The starting design was a 116-residue nanobody, modelled against an HTH arsR-type domain-containing protein with its framework, CDR2 and CDR3 all touching the target. Every statement about binding here rests on a computed assessment of the interface, and the structures too were predicted, not measured.

Target sequence: MSIKPVVTQNTTAMTPGSDEGTFPTGPVAGVQQLLVALADPVRLEMVRRLRNTGVPMACAQLYDGINKSTATHHFKTLREAGITERLVIDGQTHQRLRADEVDAAVPGLLDSIVDSANREATARVGS

Starting nanobody: EVQLVESGGGLVQAGGSLRLFCAASGFTFSDFPTAWLRQAPGKRREWVALILPSGGTVYADSVKDRFTISRDNAKNTVSLQMNSLKPEDTAIYFCARITEHPDMLWGQGTQVTVSS

Modelled complex:
Amino acid sequence: MSIKPVVTQNTTAMTPGSDEGTFPTGPVAGVQQLLVALADPVRLEMVRRLRNTGVPMACAQLYDGINKSTATHHFKTLREAGITERLVIDGQTHQRLRADEVDAAVPGLLDSIVDSANREATARVGS
Amino acid sequence: EVQLVESGGGLVQAGGSLRLFCAASGFTFSDFPTAWLRQAPGKRREWVALILPSGGTVYADSVKDRFTISRDNAKNTVSLQMNSLKPEDTAIYFCARITEHPDMLWGQGTQVTVSS
Repeated sequence: MSIKPVVTQNTTAMTPGSDEGTFPTGPVAGVQQLLVALADPVRLEMVRRLRNTGVPMACAQLYDGINKSTATHHFKTLREAGITERLVIDGQTHQRLRADEVDAAVPGLLDSIVDSANREATARVGS
Repeated sequence: EVQLVESGGGLVQAGGSLRLFCAASGFTFSDFPTAWLRQAPGKRREWVALILPSGGTVYADSVKDRFTISRDNAKNTVSLQMNSLKPEDTAIYFCARITEHPDMLWGQGTQVTVSS
């Protein structure tokens, strides 16, 4: 018996066939790809905001001063590295930081980088 | 003037249920996304559930199908119904409002303890 899993889907806590639900991200990438994904000021800010709040956030809350198409490319880079996953809630795309998964793959990375980014953000406001 | 106050925590046996409440003053819950988060001893705070102004909801995988977030606009409260509680649900539970520049306004938290 040849079973081709016709797509019904591999996901699925949610109702597939709509834009709603959680869209699984593959495993966290190796350390080099993680570093490349985080080495961009826009992506670092996205991760800083996600880590600081600790909740899924609407995509528009994660960037300023760039267009949506540029932001979408950045979200894709973070998802391909396994750092974030995409959720759609009431037709609005959100991103969730896969903090536990990244912490398990590279202990201490997120805290070190986000704490430094937070200090830089505070210094900019103070000047 | 702007405050969130959580209530409804307590001690419950595994398999039991609790309902938590979050009351707001100084703002209207239906204008903002609201989350429940929890922090167990020695662990980082983690989100549990989120409700949007539109009423859409999403849950962390660990609580899906056991917990329900809801909002009562007439009372200006958000609640979390917790069913089938497990010892690993033991934590301080926080209600939080999320704003446009992502700030979080938190309450002081309410303790939930689930005994085996």

Residues are numbered sequentially along each chain, not by an antibody scheme. The nanobody's Leu37, Trp47 and Ile98 gathered around target Val55. CDR2 lay against target Ile89 and Asp90, while CDR3 reached target Arg49, Thr53, Met57 and Gln61. Each trial made substitutions in the incumbent, the best nanobody so far.

Trial 1 combined P33Q in CDR1 with D103Y in CDR3, where neither original residue had a steady target contact. Given this pair, the model expected diminished binding. Gln33 formed a hydrogen bond to target Gln61 and Tyr103 found no steady partner, while the nanobody lost its backbone hydrogen bonds to target Asp90 and Gln61. Those losses may have outweighed the gain, and the starting design stayed.

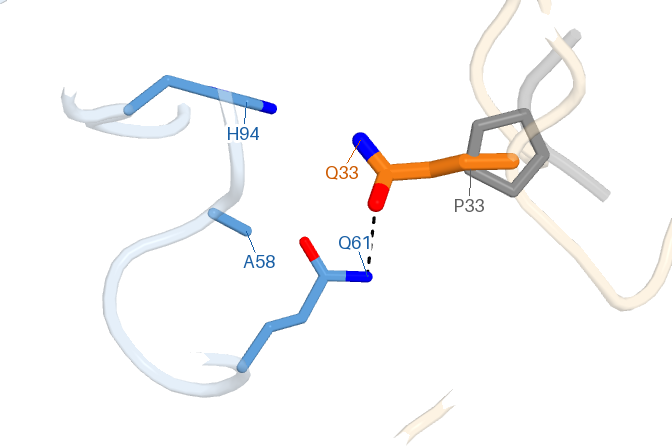
P33Q near target Gln61 and His94, with the old side chain gray, the new one orange and target residues blue. Throughout, dashed lines are the polar contacts of just the one model drawn; the text counts only contacts that most of the models share.

Trial 2 made S54N, G56L and P102T. Ser54 and the Gly56 backbone had hydrogen-bonded to target Asp90, and Pro102 had rested on target Arg49 and Met57. The model suggested that these substitutions left affinity far lower than before. It could not place the variant reliably, so new contacts were unknown. Larger side chains may have crowded the CDR2 turn.

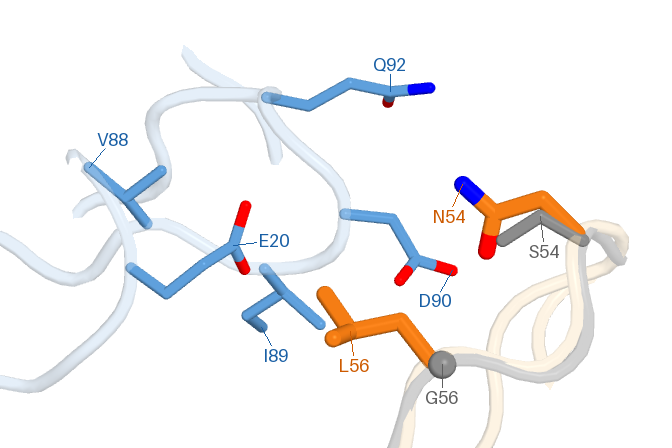
G56L and S54N, overlaid on the incumbent's pose, near target Ile89, Asp90 and Gln92.

Trial 3 paired S54G with T99D, changing the serine bonded to target Asp90 and a threonine whose backbone bonded to target Gln61. Introducing them brought a steep decline in predicted binding, with no dependable pose. Glycine lacks serine's hydroxyl and loosens a loop, which could have mattered, as could the added charge in CDR3.

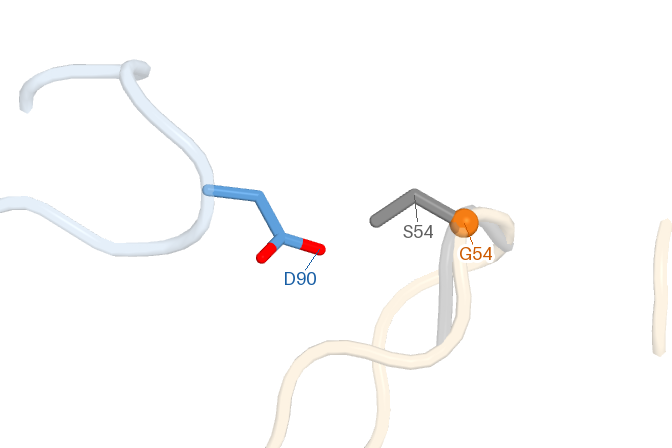
S54G beside target Asp90, overlaid on the incumbent's pose.

Trial 4 applied S54L and G56A to the two residues that hydrogen-bonded to target Asp90. This variant's binding was predicted to be much weaker than the incumbent's, and its placement was uncertain. With both substitutions in the CDR2 turn, that segment appeared sensitive: a leucine side chain cannot donate a hydrogen bond, and even alanine restricts backbone shapes open to glycine.

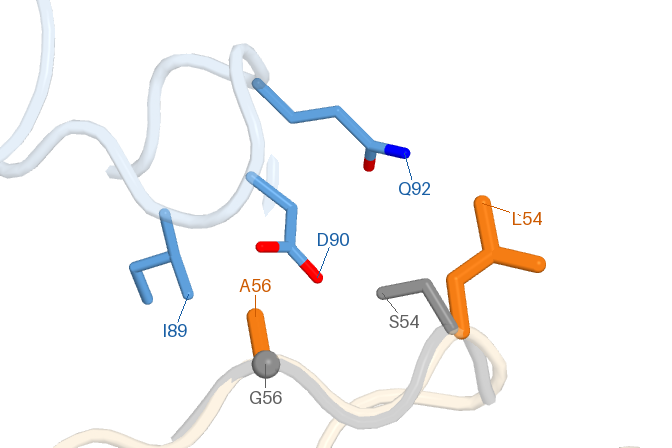
S54L and G56A, superimposed on the incumbent's pose, near target Ile89 and Asp90.

Trial 5 introduced L50F and L52W. Leu50 had grazed target Pro56 and Ile89, and Leu52 had packed against that isoleucine. Given these aromatic replacements, the model expected greatly diminished binding and settled on no clear arrangement. The rings were perhaps too bulky, since extra hydrophobic surface helps only where it fits.

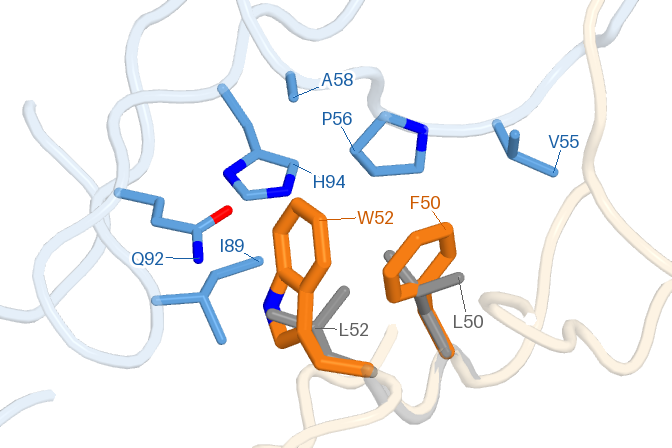
L52W and L50F, overlaid on the incumbent's pose, near target Pro56, Ile89 and His94.

Trial 6 joined G56W to E100N. Gly56 had bonded through its backbone to target Asp90, whereas Glu100 had only brushed target Gln61. The model put affinity far lower than before and offered no trustworthy pose. Forcing the largest side chain into a glycine position seemed the likelier cause, though it was not tested alone.

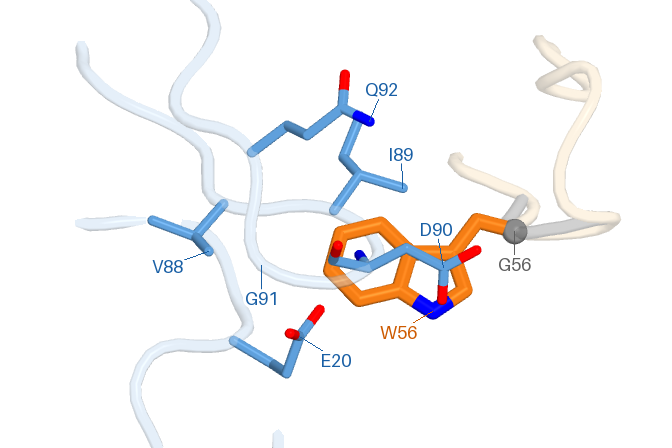
G56W, superimposed on the incumbent's pose, near target Glu20, Ile89 and Asp90.

Trial 7 made V58W, I98T and M104Q, at residues that had packed against target Ile89, Val55 and Thr53 respectively. What followed was a large decline in predicted binding, without a reliable complex. One hydrophobic contact residue had become much bigger and two had become polar, so packing could have suffered at any of these sites.

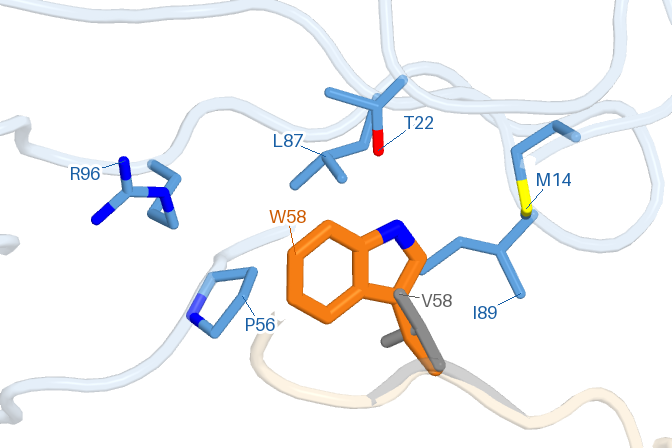
V58W, overlaid on the incumbent's pose, near target Pro56, Ile89 and Arg96.

Trial 8 combined A35L and T99Q. Ala35 had lightly touched target Val55, and the Thr99 backbone had bonded to target Gln61. Binding for this variant was computed to be far weaker than the incumbent's. No convincing pose emerged to explain why, although leucine may have lacked room where alanine had fitted.

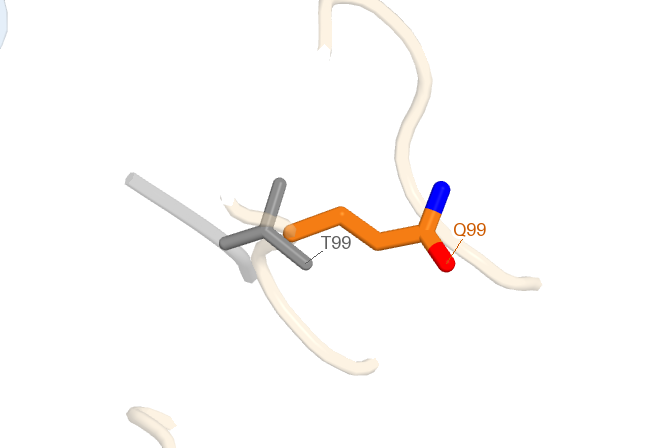
T99Q, overlaid on the incumbent's pose, with no target residue near enough to draw.

Trial 9 tried L52Y and T57V beside target Ile89, which Leu52 had leaned on and Thr57 had only skimmed. Given the two substitutions, the model expected sharply diminished binding, and the new contacts were uncertain. Tyrosine's flat ring may have been a poor replacement for leucine's branched shape.

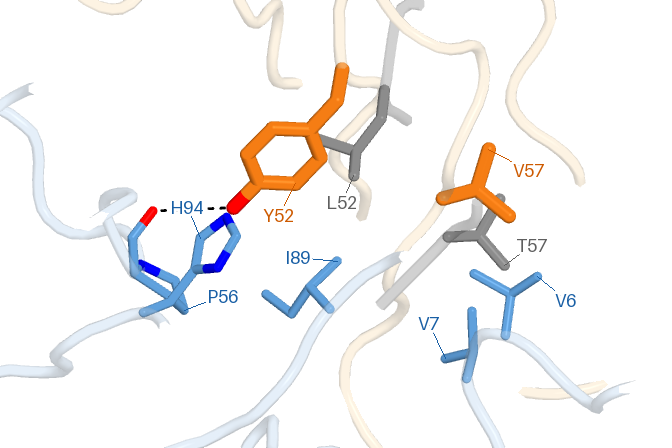
L52Y and T57V near target Pro56, Ile89 and His94.

Trial 10 made L52M, S54T and V58L. Leu52 and Val58 had both rested on target Ile89, with Ser54 bonded to target Asp90. The model suggested that affinity ended up far lower, and it could not position the nanobody with confidence. Each substitution preserved its residue's general chemistry, implying that this patch depended on shape too. The starting design remained the incumbent.

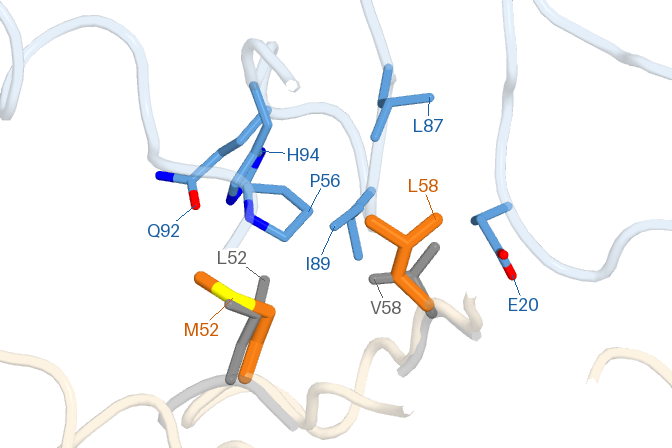
V58L and L52M near target Leu87, Ile89 and His94.

Trial 11 paired P102T with M104L in CDR3. Pro102 had lain against target Arg49 and Met57, and Met104 against target Thr53. Introducing the pair gave an improvement in predicted binding, and both were carried forward. The pose shifted: Thr102 packed against target Arg49, Leu104 kept the contact with target Thr53, and the Thr99 backbone bond disappeared. The contacts alone did not explain the gain, though the loop may have settled more comfortably. P102T had also appeared in trial 2, pointing suspicion there toward the CDR2 substitutions.

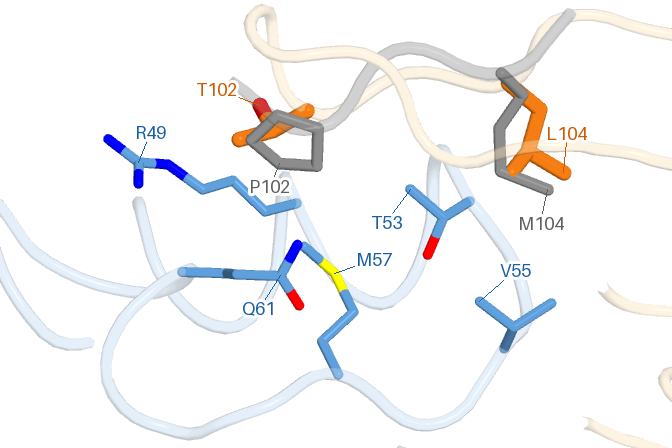
P102T and M104L near target Arg49, Thr53 and Met57.

Trial 12 introduced L50F, L52I and G55L. Leu52 now packed against target Ile89 and His94, while Leu50 had marginal contact with target Pro56 and Ile89, as did Gly55 with target Asp90. This variant's predicted binding was much weaker than the new incumbent's, with no secure pose. Altered branching at position 52 or added bulk on either side could have spoiled the fit.

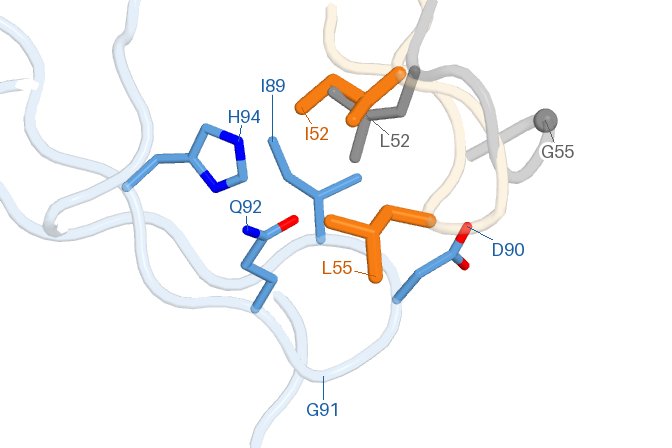
G55L and L52I, superimposed on the incumbent's pose, near target Ile89, Asp90 and His94.

Trial 13 made A35V and S54D, replacing an alanine that grazed target Val55 and the serine bonded to target Asp90. Given these, the model expected greatly diminished binding. Val35 packed against target Val55, but the nanobody's Leu37 lost that contact. Asp54 put a negative charge beside target Asp90, and trading a hydrogen bond for repulsion probably contributed to the decline.

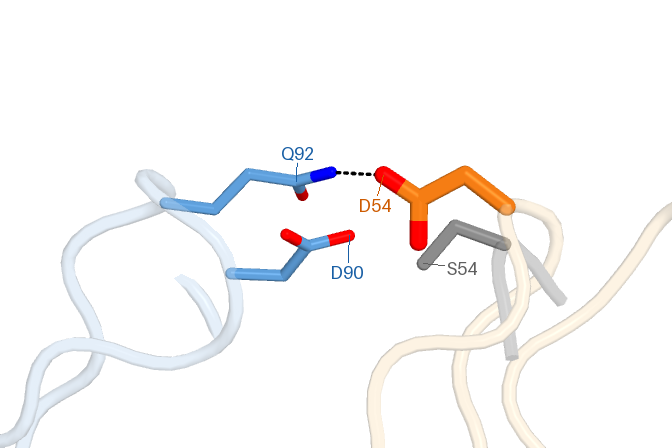
S54D near target Asp90 and Gln92.

Trial 14 combined Y59N and T102L. Tyr59 had no steady target contact, and Thr102 had rested on target Arg49. The model suggested that the pair left affinity higher than before, making this the incumbent. The pose shifted again, with Leu102 against target Arg49 and Asn59 still lacking a partner. Leucine may have better suited the hydrocarbon stretch of the arginine side chain, although an indirect effect of Y59N could not be excluded.

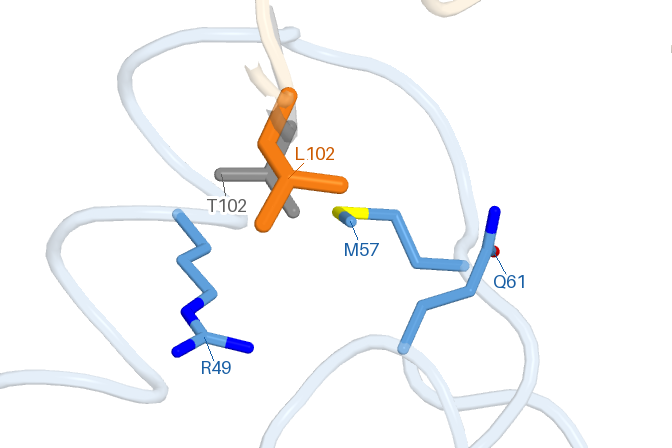
T102L near target Arg49, Met57 and Gln61.

Trial 15 applied G56T, T57I and L104F. The Gly56 backbone had bonded to target Asp90, Thr57 had brushed target Ile89, and Leu104 had sat against target Thr53. Introducing all three produced a large decline in modelled binding and left the pose unresolved. Every variant replacing Gly56 had fared badly, consistent with a turn that needed glycine, but each carried other substitutions too.

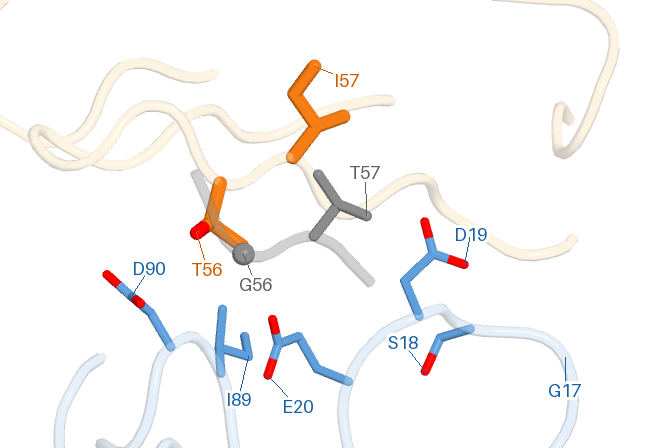
G56T and T57I near target Glu20, Ile89 and Asp90.

Trial 16 made T34I, L102F and D103Y. Thr34 had no steady partner, Leu102 had packed against target Arg49, and Asp103 had scarcely reached target Thr53. This variant's binding was predicted to be stronger than the incumbent's, and all three substitutions were kept. Phe102 spread across target Arg49, Met57 and Gln61. Tyr103 lay against target Asn52 and hydrogen-bonded to it and to target Asn118, while Ile34 made no steady contact. The two rings plausibly enlarged the interface, though neither was isolated. Tyr103 had found no partner in trial 1, so its value may have depended on the surrounding loop and pose.

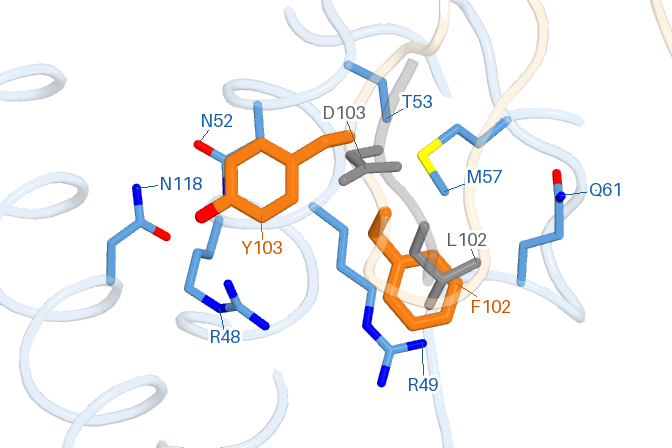
L102F and D103Y near target Arg49, Asn52, Met57, Gln61 and Asn118.

Trial 17 paired F102L with L104G. Phe102 had covered target Arg49, Met57 and Gln61, and Leu104 had packed against target Thr53. The model suggested that affinity fell far below the incumbent's. In a shifted pose, Leu102 lay on target Thr53, Gly104 had no steady contact, and the nanobody's Ile98 lost its packing against target Thr53 and Met57. Since leucine had served at position 102 before, removing the side chain at 104 may have done much of the damage by unseating CDR3.

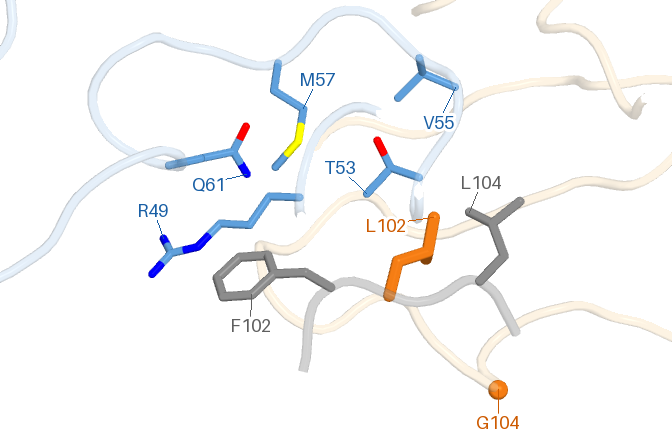
F102L and L104G near target Arg49, Thr53 and Met57.

The best design overall came from trial 16 and carried T34I, Y59N, P102F, D103Y and M104L relative to the start. Its predicted binding was far better than the starting design's, and its interface was modelled with confidence.

Final nanobody: EVQLVESGGGLVQAGGSLRLFCAASGFTFSDFPIAWLRQAPGKRREWVALILPSGGTVNADSVKDRFTISRDNAKNTVSLQMNSLKPEDTAIYFCARITEHFYLLWGQGTQVTVSS

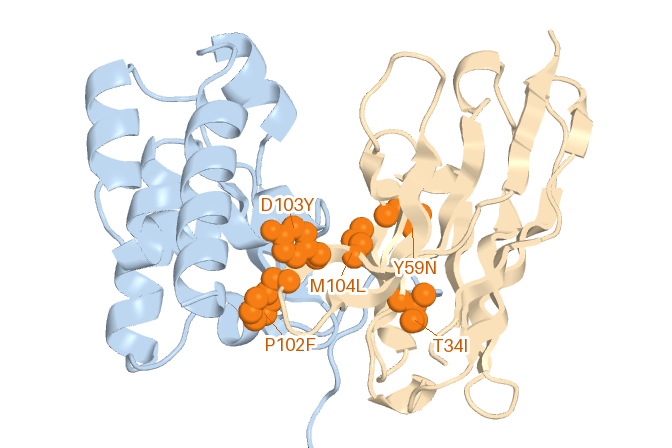
The final complex, with the target pale blue, the nanobody pale orange and side chains that differ from the start as orange spheres.

The predictions favored a binder that surrounded target Val55 with hydrophobic Leu37, Trp47 and Ile98, and that retained a salt bridge from Arg44 to target Asp111, although positions 37, 44 and 47 were never varied. In CDR2 they favored the original residues: aliphatic Leu52 and Val58 against target Ile89, the small hydroxyl-bearing Ser54 beside target Asp90, and glycines in the turn. CDR3 offered room for improvement, with an aromatic ring at 102 over target Arg49, Met57 and Gln61, a tyrosine at 103 reaching target Asn52 and Asn118, and a leucine at 104 on target Thr53. Because substitutions always came in groups, these individual preferences remained inferences. The changes to avoid, by these predictions, were adding bulk to or reshaping the contact face of CDR2, placing a negative charge beside target Asp90, and stripping the side chain from binder position 104.